# Binding the head-to-tail stopper: a minibinder, substitution by substitution

The target is the head-to-tail stopper, or possibly one domain of it.

Target sequence: MNAAELALHRKGTRDFINRDKTSLVLYPTNETWVAGTKVYNDVPPRPAQDFKVIWPGADQGGKVNTDEGTETSRYDFILVGNWDAVVEIGDHWTEGDDENRQTYVVEWVQPYNGYEVKAGGVSHGDSPSHG

Starting minibinder: SRLPKTRAEALAMGRTILRQNGLDPSRFRERSMREINGAVVLVMEQDEPDDPGQDYVLNARFRFFSDDDGRLQRELRLSRVPPR

Modelled complex:
Amino acid sequence: MNAAELALHRKGTRDFINRDKTSLVLYPTNETWVAGTKVYNDVPPRPAQDFKVIWPGADQGGKVNTDEGTETSRYDFILVGNWDAVVEIGDHWTEGDDENRQTYVVEWVQPYNGYEVKAGGVSHGDSPSHG
Amino acid sequence: SRLPKTRAEALAMGRTILRQNGLDPSRFRERSMREINGAVVLVMEQDEPDDPGQDYVLNARFRFFSDDDGRLQRELRLSRVPPR
């Protein structure tokens, strides 16, 4: 892909996100062990980033290309970010109030293609939060 | 050593783990407790931020389960969330 094509793809991704963007503050996960407990610590959050969040629904499992190869997996959300977005496995955010709070955790990240960042994962909870 | 069998046991375990992580258990309140796929999932959360002007509280999600060898495993996820 030449530079002009890359710039066009990056613009297309930006325009896609901007039509229905969500500003998310992602929290990376750091694993430690404390007195026999595995602890996933909340490290300093990433700066706010704009994403398009896609909610495919409960039955939208499918094949996902990861660094480990293609796997069939269930996922509750997909994040599409600009070419310079930062998303890693274990990143998470929380939505909702009180009894409806749900945490969304990134479980896979698409290999970088130069023009978009794509990732997805699952929510903690019994009910889908977006339809 | 054993999967907690009552709410009181799970809360006691969660409070112990909070202290071992340098946190004050008295600042956390139980939000939910559920059994999911044989694991006990306990959520506790601070009522108020630790500092004035801080825009988050700590949420502690515990997961207690038995591994394939029958040994108790304990997991804690600490997250920053907006105050209620």
């Amino acid at each position: 892909m030449n530079a002009a094509e890359l710039a066009l793809h990056r613009k297309g991704t930006r325009d896609f996100i901007n039509r229905d963007k969500t500003s998310l503050v992602l929290y990376p996960t750091n694993e430690t062990w404390v007195a026999g407990t595995k602890v996933y610590n909340d490290v300093p959050p990433r700066p706010a980033q704009d994403f398009k969040v896609i909610w495919p629904g409960a039955d939208q499992g499918g094949k996902v290309n990861t660094d480990e190869g293609t796997e069939t997996s269930r996922y509750d959300f997909i994040l599409v970010g600009n070419w310079d977005a930062v998303v890693e496995i274990g990143d998470h955010w929380t939505e909702g109030d009180d009894e409806n709070r749900q945490t969304y955790v990134v479980e896979w990240v698409q290999p970088y293609n130069g023009y978009e960042v794509k990732a997805g994962g699952v929510s903690h909870g019994d009910s889908p939060s977006h339809g | 050593s054993r999967l907690p069998k009552t709410r009181a046991e799970a809360l006691a375990m969660g409070r112990t783990i909070l202290r071992q992580n340098g946190l004050d258990p008295s600042r956390f309140r139980e939000r939910s407790m559920r059994e999911i796929n044989g694991a006990v999932v306990l959520v506790m959360e601070q009522d108020e931020p630790d500092d004035p002007g801080q825009d988050y509280v700590l949420n502690a999600r515990f997961r207690f389960f038995s591994d394939d060898d029958g040994r108790l495993q304990r997991e804690l996820r600490l997250s920053r969330v907006p105050p209620r």

Nothing here is measured in the laboratory: all structures and effects on binding are computational predictions.

## Round 1

With p.Asn59Leu+p.Ser79Ile, computed binding is essentially unchanged, and the starting design remains the template. On binder strand 4, Ser79 hydrogen-bonds to target His92, whereas Ile79 rests against target Thr103. Leu59, on strand 3, only grazes target Arg101, as asparagine did. Hydrogen bonds from binder Arg74 and Leu78 to the backbone of target Gly36 and Asp42 disappear, perhaps cancelling the new packing.

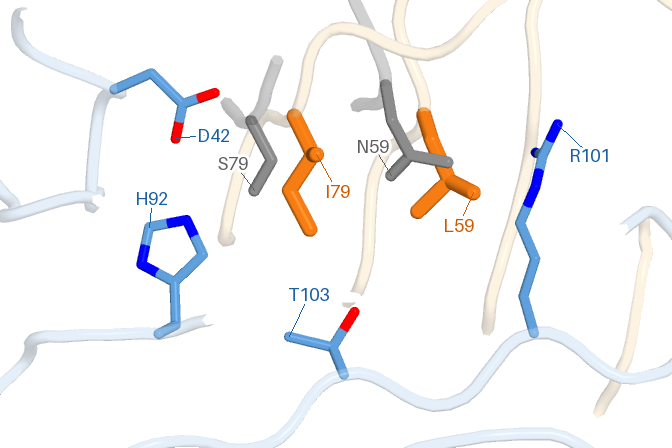
Positions 59 and 79 in p.Asn59Leu+p.Ser79Ile, with old side chains gray, new ones orange, and target Asp42, His92, Arg101 and Thr103 blue. Dashes in these pictures mark polar contacts in a single prediction; the text counts only contacts that most of the models share.

## Round 2

The variant p.Ile17Arg+p.Leu78Ile ranks far worse and is discarded. It has no reliable pose. In the template, Ile17 of helix 1 lies against target Thr37, and Leu78 pairs its backbone with target Tyr40 and Asp42. A charge in the helix contact or added branching beside the paired backbone could be responsible.

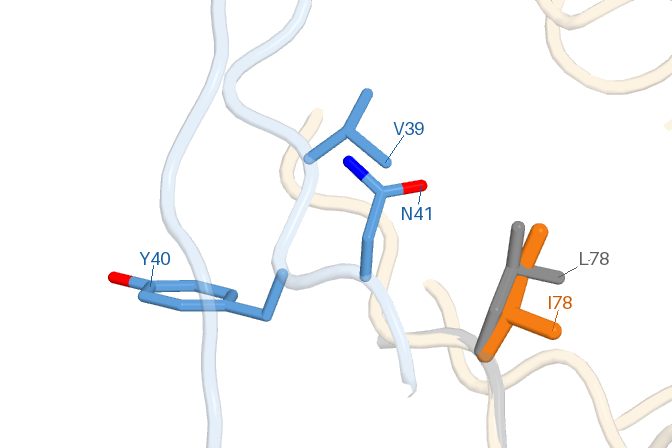
p.Leu78Ile, overlaid on the template's pose, near target Val39, Tyr40 and Asn41.

## Round 3

Combining p.Val43Ala+p.Val57Thr+p.Asn59Leu+p.Ser79Ile sends computed binding sharply up, giving a new template. The binder shifts. Ala43, on strand 2, meets target His124, where valine had no steady contact, and Thr57 brushes target Arg101. Leu59 now reaches target Thr103, while Ile79 covers both Thr103 and His92. Binder Arg31, Arg34 and Arg61 gain salt bridges to target Asp126, Asp76 and Glu107, respectively, although Arg84 loses its bridge to target Asp98.

Since the substitutions at 59 and 79 achieved no net gain in round 1, one or both of the others appear necessary. The smaller alanine may let the sheets settle together.

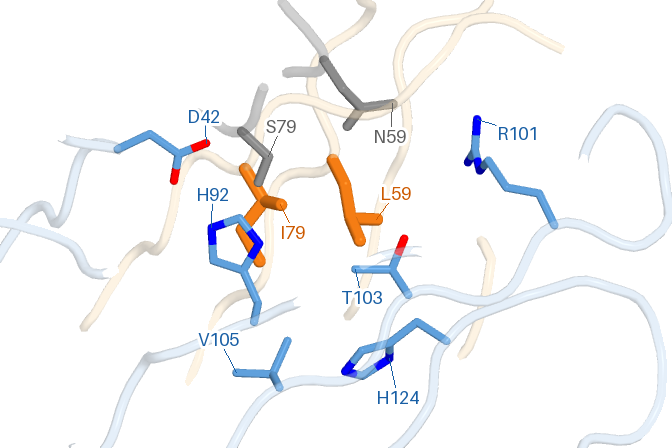
p.Asn59Leu+p.Ser79Ile beside target Asp42, His92, Arg101, Thr103, Val105 and His124.

## Round 4

The set p.Gln20Ile+p.Glu45Arg+p.Leu59Tyr+p.Arg74Ile badly underperforms in silico and is dropped. Its placement is uncertain, so only the template offers clues. Arg45 would face target Arg101 with a like charge where glutamate made a salt bridge. Ile74 cannot supply arginine's side-chain hydrogen bonds to target Ala35, Gly36 and Thr37. The packing of binder residues 20 and 59 against target Ala35 and Thr103 is also at risk.

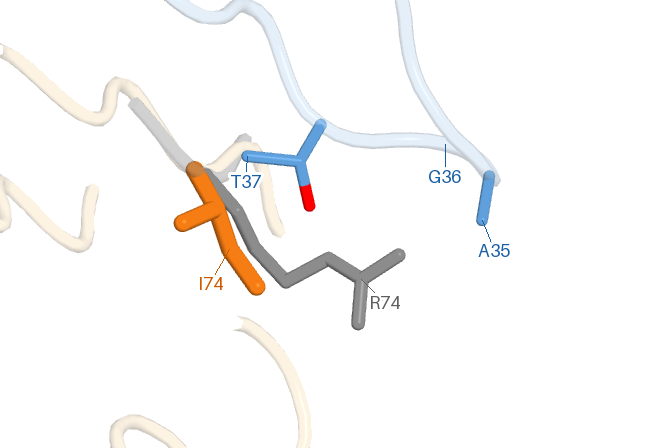
p.Arg74Ile, superimposed on the template's pose, with target Ala35, Gly36 and Thr37.

## Round 5

After p.Asn37Leu+p.Arg77Ser, the modelled interface deteriorates greatly, and the template stands. Binder loop residue 37 moves from the fringe of target Ser73 and Tyr75 onto Trp108. On strand 4, Ser77 keeps neither arginine's hydrogen bond to target Thr29 nor its packing against target Tyr40. Serine is probably too short, though the two effects cannot be separated.

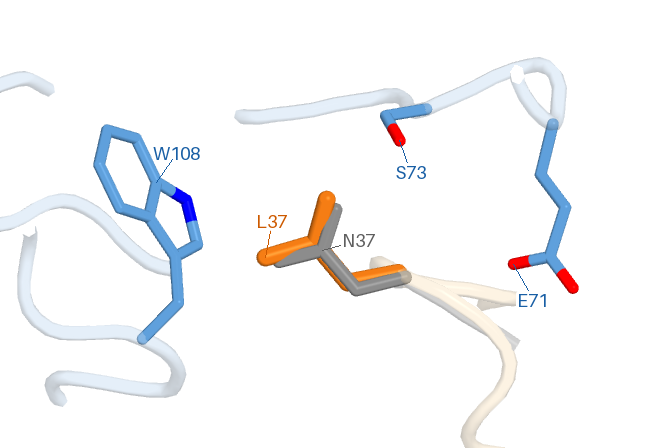
p.Asn37Leu near target Glu71, Ser73 and Trp108, with the old binder overlaid on the new pose.

## Round 6

By the score, p.Val41Tyr is markedly inferior and is not kept. On binder strand 2, valine skims target His124, while tyrosine merely skims target Glu107. The ring seems to find no snug seat in this template, but such faint contacts hardly explain so large a loss.

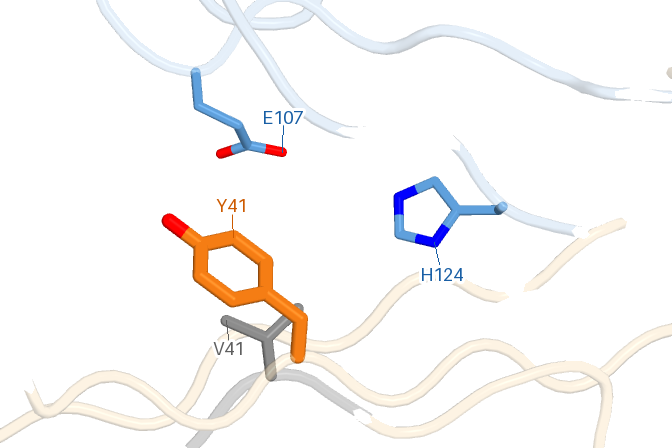
p.Val41Tyr with target Glu107 and His124.

## Round 7

Computed binding goes down with p.Val81Glu+p.Arg84Trp, leaving the template in place. Glu81, on strand 4, stays against target Arg101 and hydrogen-bonds to target Thr103. At the binder's tail, Trp84 abandons arginine's links to target Asp98 and Asp126 for a patch of target Tyr27, Asp42, Val43 and Pro44. The salt bridges of binder Arg31 and Glu45 also vanish. The new packing apparently fails to repay the lost charge pairs.

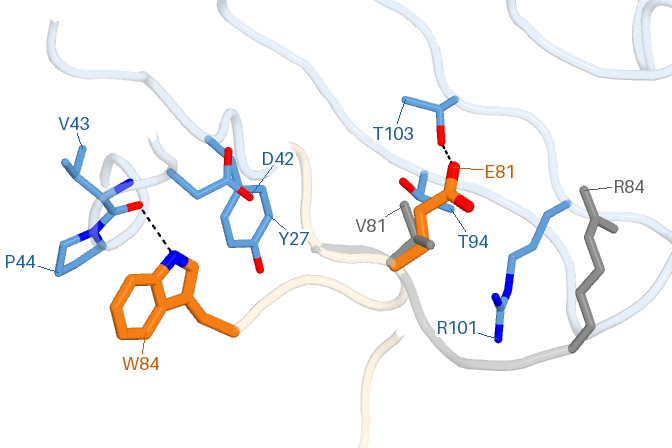
p.Val81Glu+p.Arg84Trp among target Tyr27, Asp42, Val43, Pro44, Thr94, Arg101 and Thr103, with the old binder overlaid on the new pose.

## Round 8

The substitution p.Val81Ile ranks much worse and is set aside. Isoleucine touches target Arg101 and Thr103 just as valine does, and a few contacts even appear elsewhere. The contacts do not account for the decline; there may be little room for an extra carbon.

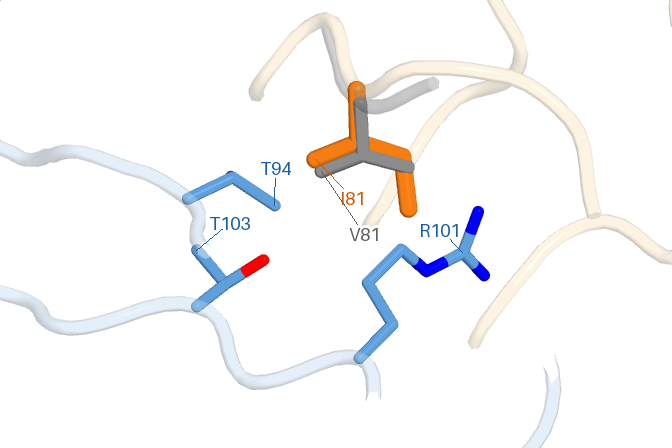
p.Val81Ile beside target Thr94, Arg101 and Thr103.

## Round 9

With p.Pro82Phe, computed binding falls steeply, so proline stays. Pro82, just past binder strand 4, sits against target Thr94 and accepts a backbone hydrogen bond from target Arg101. Phenylalanine loses both and only brushes target Tyr27, while binder Arg84 lets go of the target Asp98 backbone. Proline's rigidity plausibly holds the tail in position.

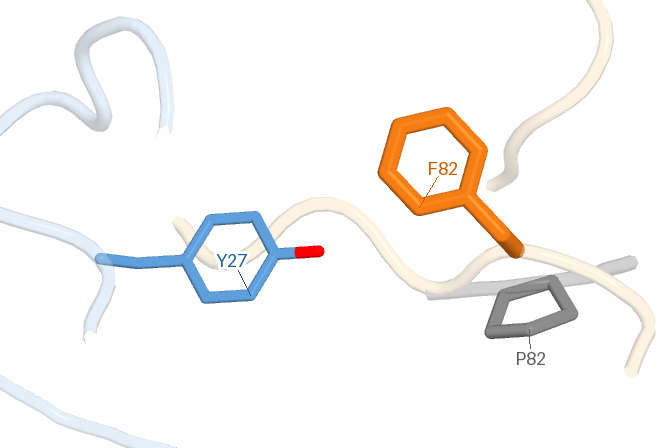
p.Pro82Phe near target Tyr27, with the old binder superimposed on the new pose.

## Round 10

The combination p.Asn37Leu+p.Leu59Glu+p.Arg61His+p.Arg84His is far inferior by the score and goes no further. No dependable pose emerges. Besides altering the loop at 37, it places a charge where Leu59 meets target Thr103. It also replaces the arginines that bridge to target Glu107 and Asp126 with shorter, mostly neutral histidines. Any of these could contribute.

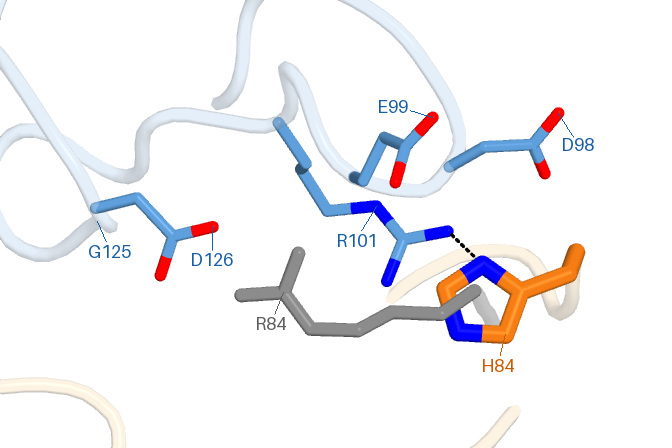
p.Arg84His with target Asp98, Glu99, Arg101, Gly125 and Asp126.

## Round 11

The modelled interface deteriorates severely with p.Arg77Phe, which is not retained. Phenylalanine still lies on target Tyr40 and adds target Gly90, but cannot hydrogen-bond to target Thr29. Together with the serine of round 5, this suggests that the position needs both reach and a polar tip.

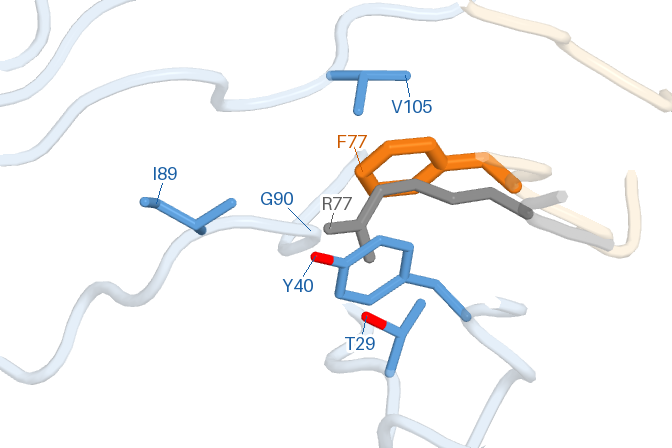
p.Arg77Phe among target Thr29, Tyr40, Ile89, Gly90 and Val105.

## Round 12

The variant p.Arg84Asp underperforms heavily in silico, and the template is unchanged. The binder can no longer be placed with confidence. Arg84 bridges to target Asp126 and hydrogen-bonds to the target Asp98 backbone. Although target Arg101 is close, the neighbourhood is largely acidic and probably repels aspartate.

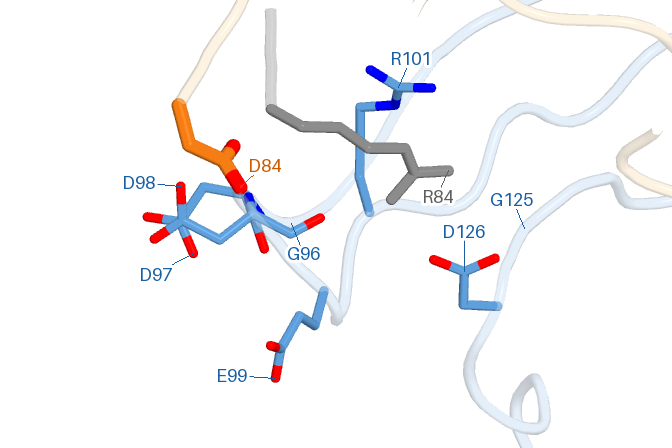
p.Arg84Asp, overlaid on the template's pose, near target Gly96, Asp97, Asp98, Glu99, Arg101, Gly125 and Asp126.

## Round 13

The pair p.Gln20His+p.Arg63Lys outperforms the template in silico and replaces it. His20, on helix 1, lies against target Ala35 as glutamine did. On strand 3, Lys63 forms a salt bridge with target Glu107, which arginine scarcely reached. Binder Arg61 gains a hydrogen bond to target His124, while Pro82 slips off target Thr94. The bridge is an attractive explanation, but neither substitution is tested alone.

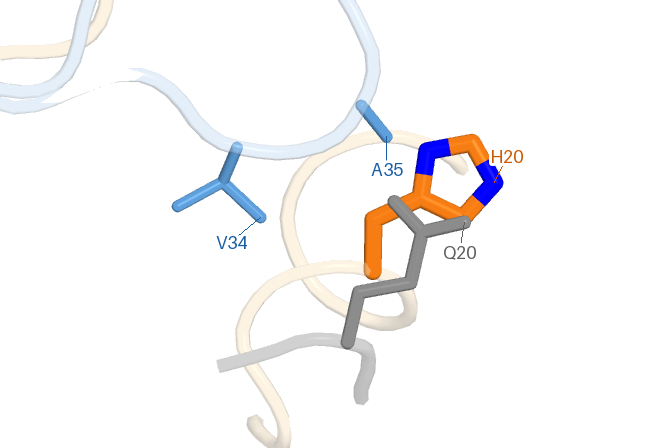
p.Gln20His beside target Val34 and Ala35.

## Round 14

Applied to the updated template, p.Val41Tyr ranks better and is carried forward. Where valine grazed target His124, the ring now lies across target Glu107, Val122 and His124. Binder Asn37 also gains a hydrogen bond to the backbone of target Arg74. This substitution ranked far worse in round 6, and only His20 and Lys63 distinguish the two backgrounds. Perhaps lysine, also contacting Glu107, leaves the ring room to settle.

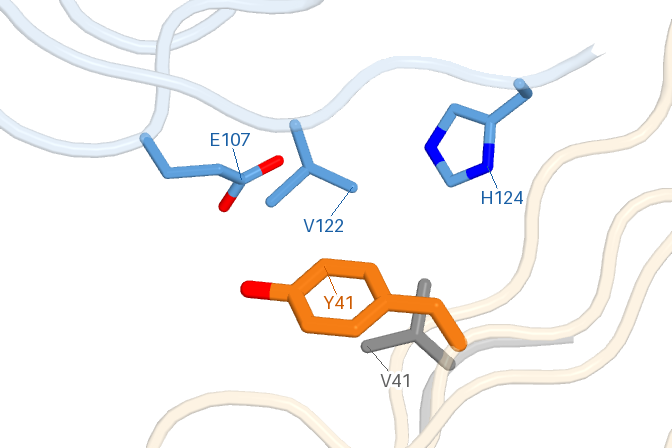
p.Val41Tyr with target Glu107, Val122 and His124.

## Round 15

Computed binding drops sharply with p.Arg34Gln, so arginine remains. On binder strand 1, Arg34 bridges to target Asp76 and hydrogen-bonds to the backbone of target Ser123. Shorter, neutral glutamine holds no steady contact. Binder Ile36 and Asn37 lose contacts too, suggesting that the arginine anchors this whole edge.

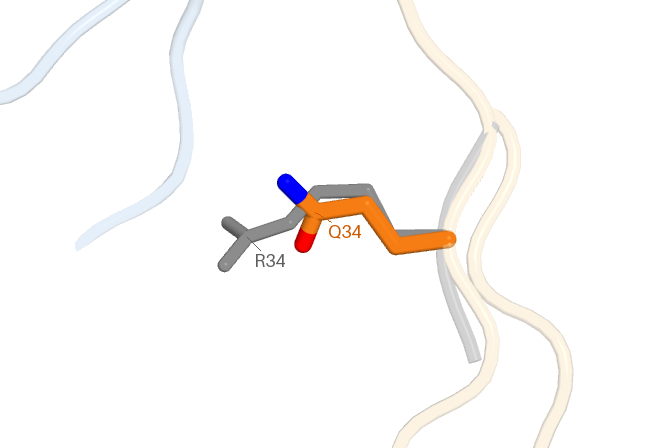
p.Arg34Gln, with the old binder overlaid on the new pose and no target residue close enough to draw.

## Round 16

The set p.Asn37Leu+p.Arg61Phe+p.Leu76Phe+p.Arg80Asn ranks far worse and is discarded. Its binding mode is unresolved. In the template, Asn37 hydrogen-bonds to target Arg74, and Arg61 binds target Glu107 and His124; hydrocarbon side chains cannot reproduce such polar links. Phe76 might crowd target Val39 where the two chains pair strands. Residue 80 binds target Asp42 through its backbone, so its part is unclear.

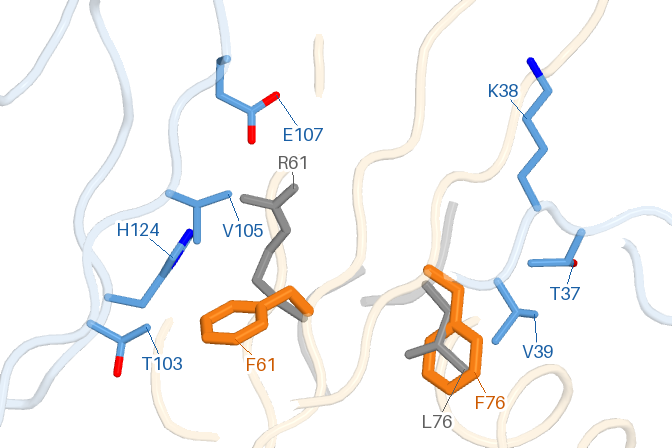
p.Arg61Phe+p.Leu76Phe, superimposed on the template's pose, near target Thr37, Lys38, Val39, Thr103, Val105, Glu107 and His124.

## Round 17

With p.Arg34Ala+p.Leu78Ala, the modelled interface deteriorates drastically, and the template holds. No convincing pose remains. Ala34 cannot bridge to target Asp76, and round 15 shows that losing this arginine is costly in itself. Ala78 could still pair its backbone with target Tyr40, but alanine favors strands less than leucine does.

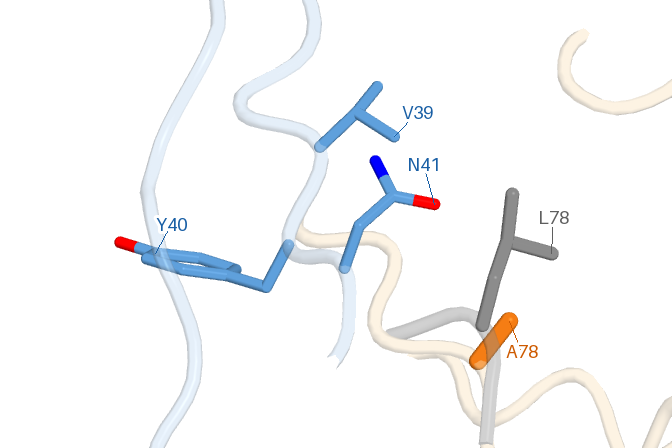
p.Leu78Ala, overlaid on the template's pose, with target Val39, Tyr40 and Asn41.

## Round 18

The substitution p.Ala43Glu proves greatly inferior by the score and is dropped. Glutamate still touches target His124, but binder Leu59 leaves target Thr103, and binder Arg80 loses its backbone bond to target Asp42. A larger, charged residue may wedge the sheets apart, consistent with alanine replacing valine in round 3.

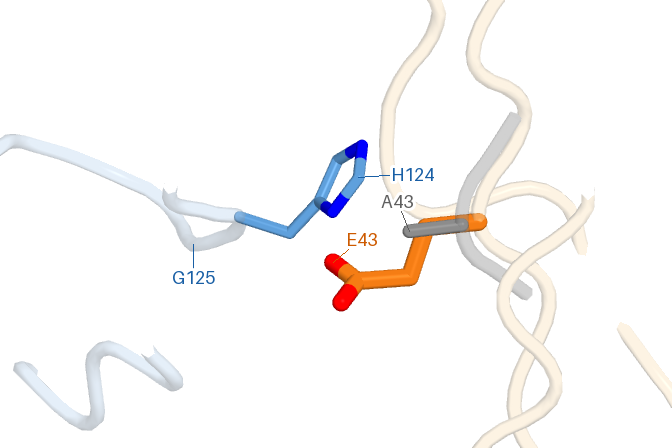
p.Ala43Glu beside target His124 and Gly125.

## Round 19

The reversion p.Leu59Asn takes computed binding far down, so leucine stays. Asparagine gives up target Thr103 and only skims target Arg101. Binder Tyr41, Ala43 and Glu45 lose contacts with target Glu107, His124 and Arg101, respectively. Leucine thus appears to support the surrounding interface in this pose, although it brought no net gain alongside Ile79 in round 1.

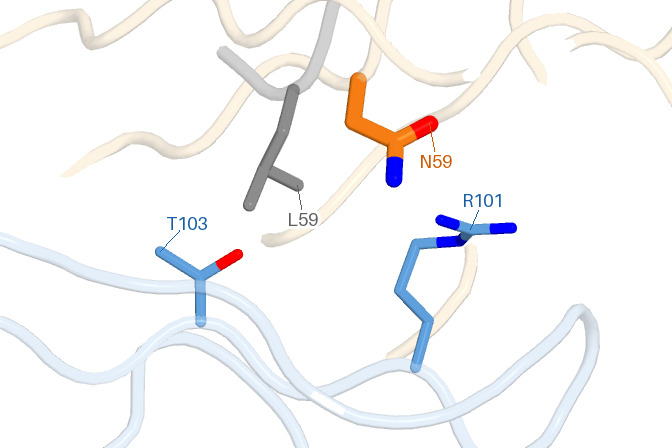
p.Leu59Asn with target Arg101 and Thr103.

## The resulting design

The best design is the template from round 14, carrying p.Gln20His+p.Val41Tyr+p.Val43Ala+p.Val57Thr+p.Asn59Leu+p.Arg63Lys+p.Ser79Ile. It ranks far better than the starting design, and its interface is predicted with confidence.

Final sequence: SRLPKTRAEALAMGRTILRHNGLDPSRFRERSMREINGAVYLAMEQDEPDDPGQDYTLLARFKFFSDDDGRLQRELRLIRVPPR

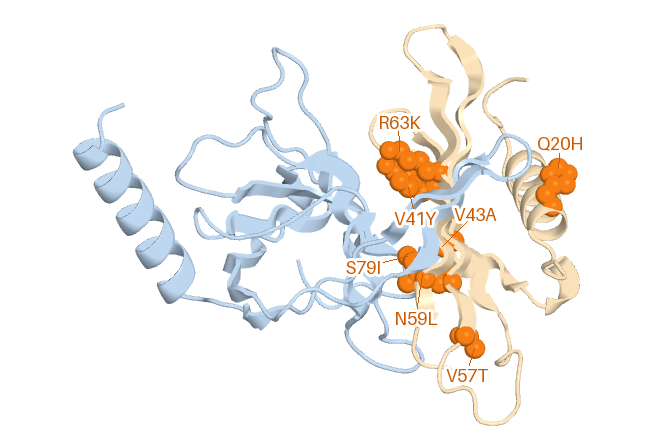
The whole final complex, with the target pale blue, the binder pale orange and side chains that differ from the start as orange spheres.

## What the predictions favor

The predictions favor a binder whose strand 4, through residues 74 to 80, hydrogen-bonds along the target strand from Lys38 to Asp42. Arg77 adds the long, polar side chain that reaches target Thr29, and helix 1 rests on target Val34, Ala35 and Thr37.

Against the target's sheet, fit appears to matter more than bulk. The preferred binder residues are a small Ala43 at target His124, aliphatic Leu59 and Ile79 at target Thr103, and a compact Val81 followed by Pro82 at target Arg101. Tyr41 helps beside target Val122, but only in the background containing His20 and Lys63.

Complementary charges surround this packing: binder Arg34 with target Asp76, Arg61 and Lys63 with target Glu107, Arg84 with target Asp126, and Glu45 with target Arg101. Evidence from single substitutions supports the arginines at 34 and 84.

The predictions disfavor removing those arginines or Arg77, acids at 43 or 84, asparagine at 59 in the final pose, and added bulk at 81 or 82.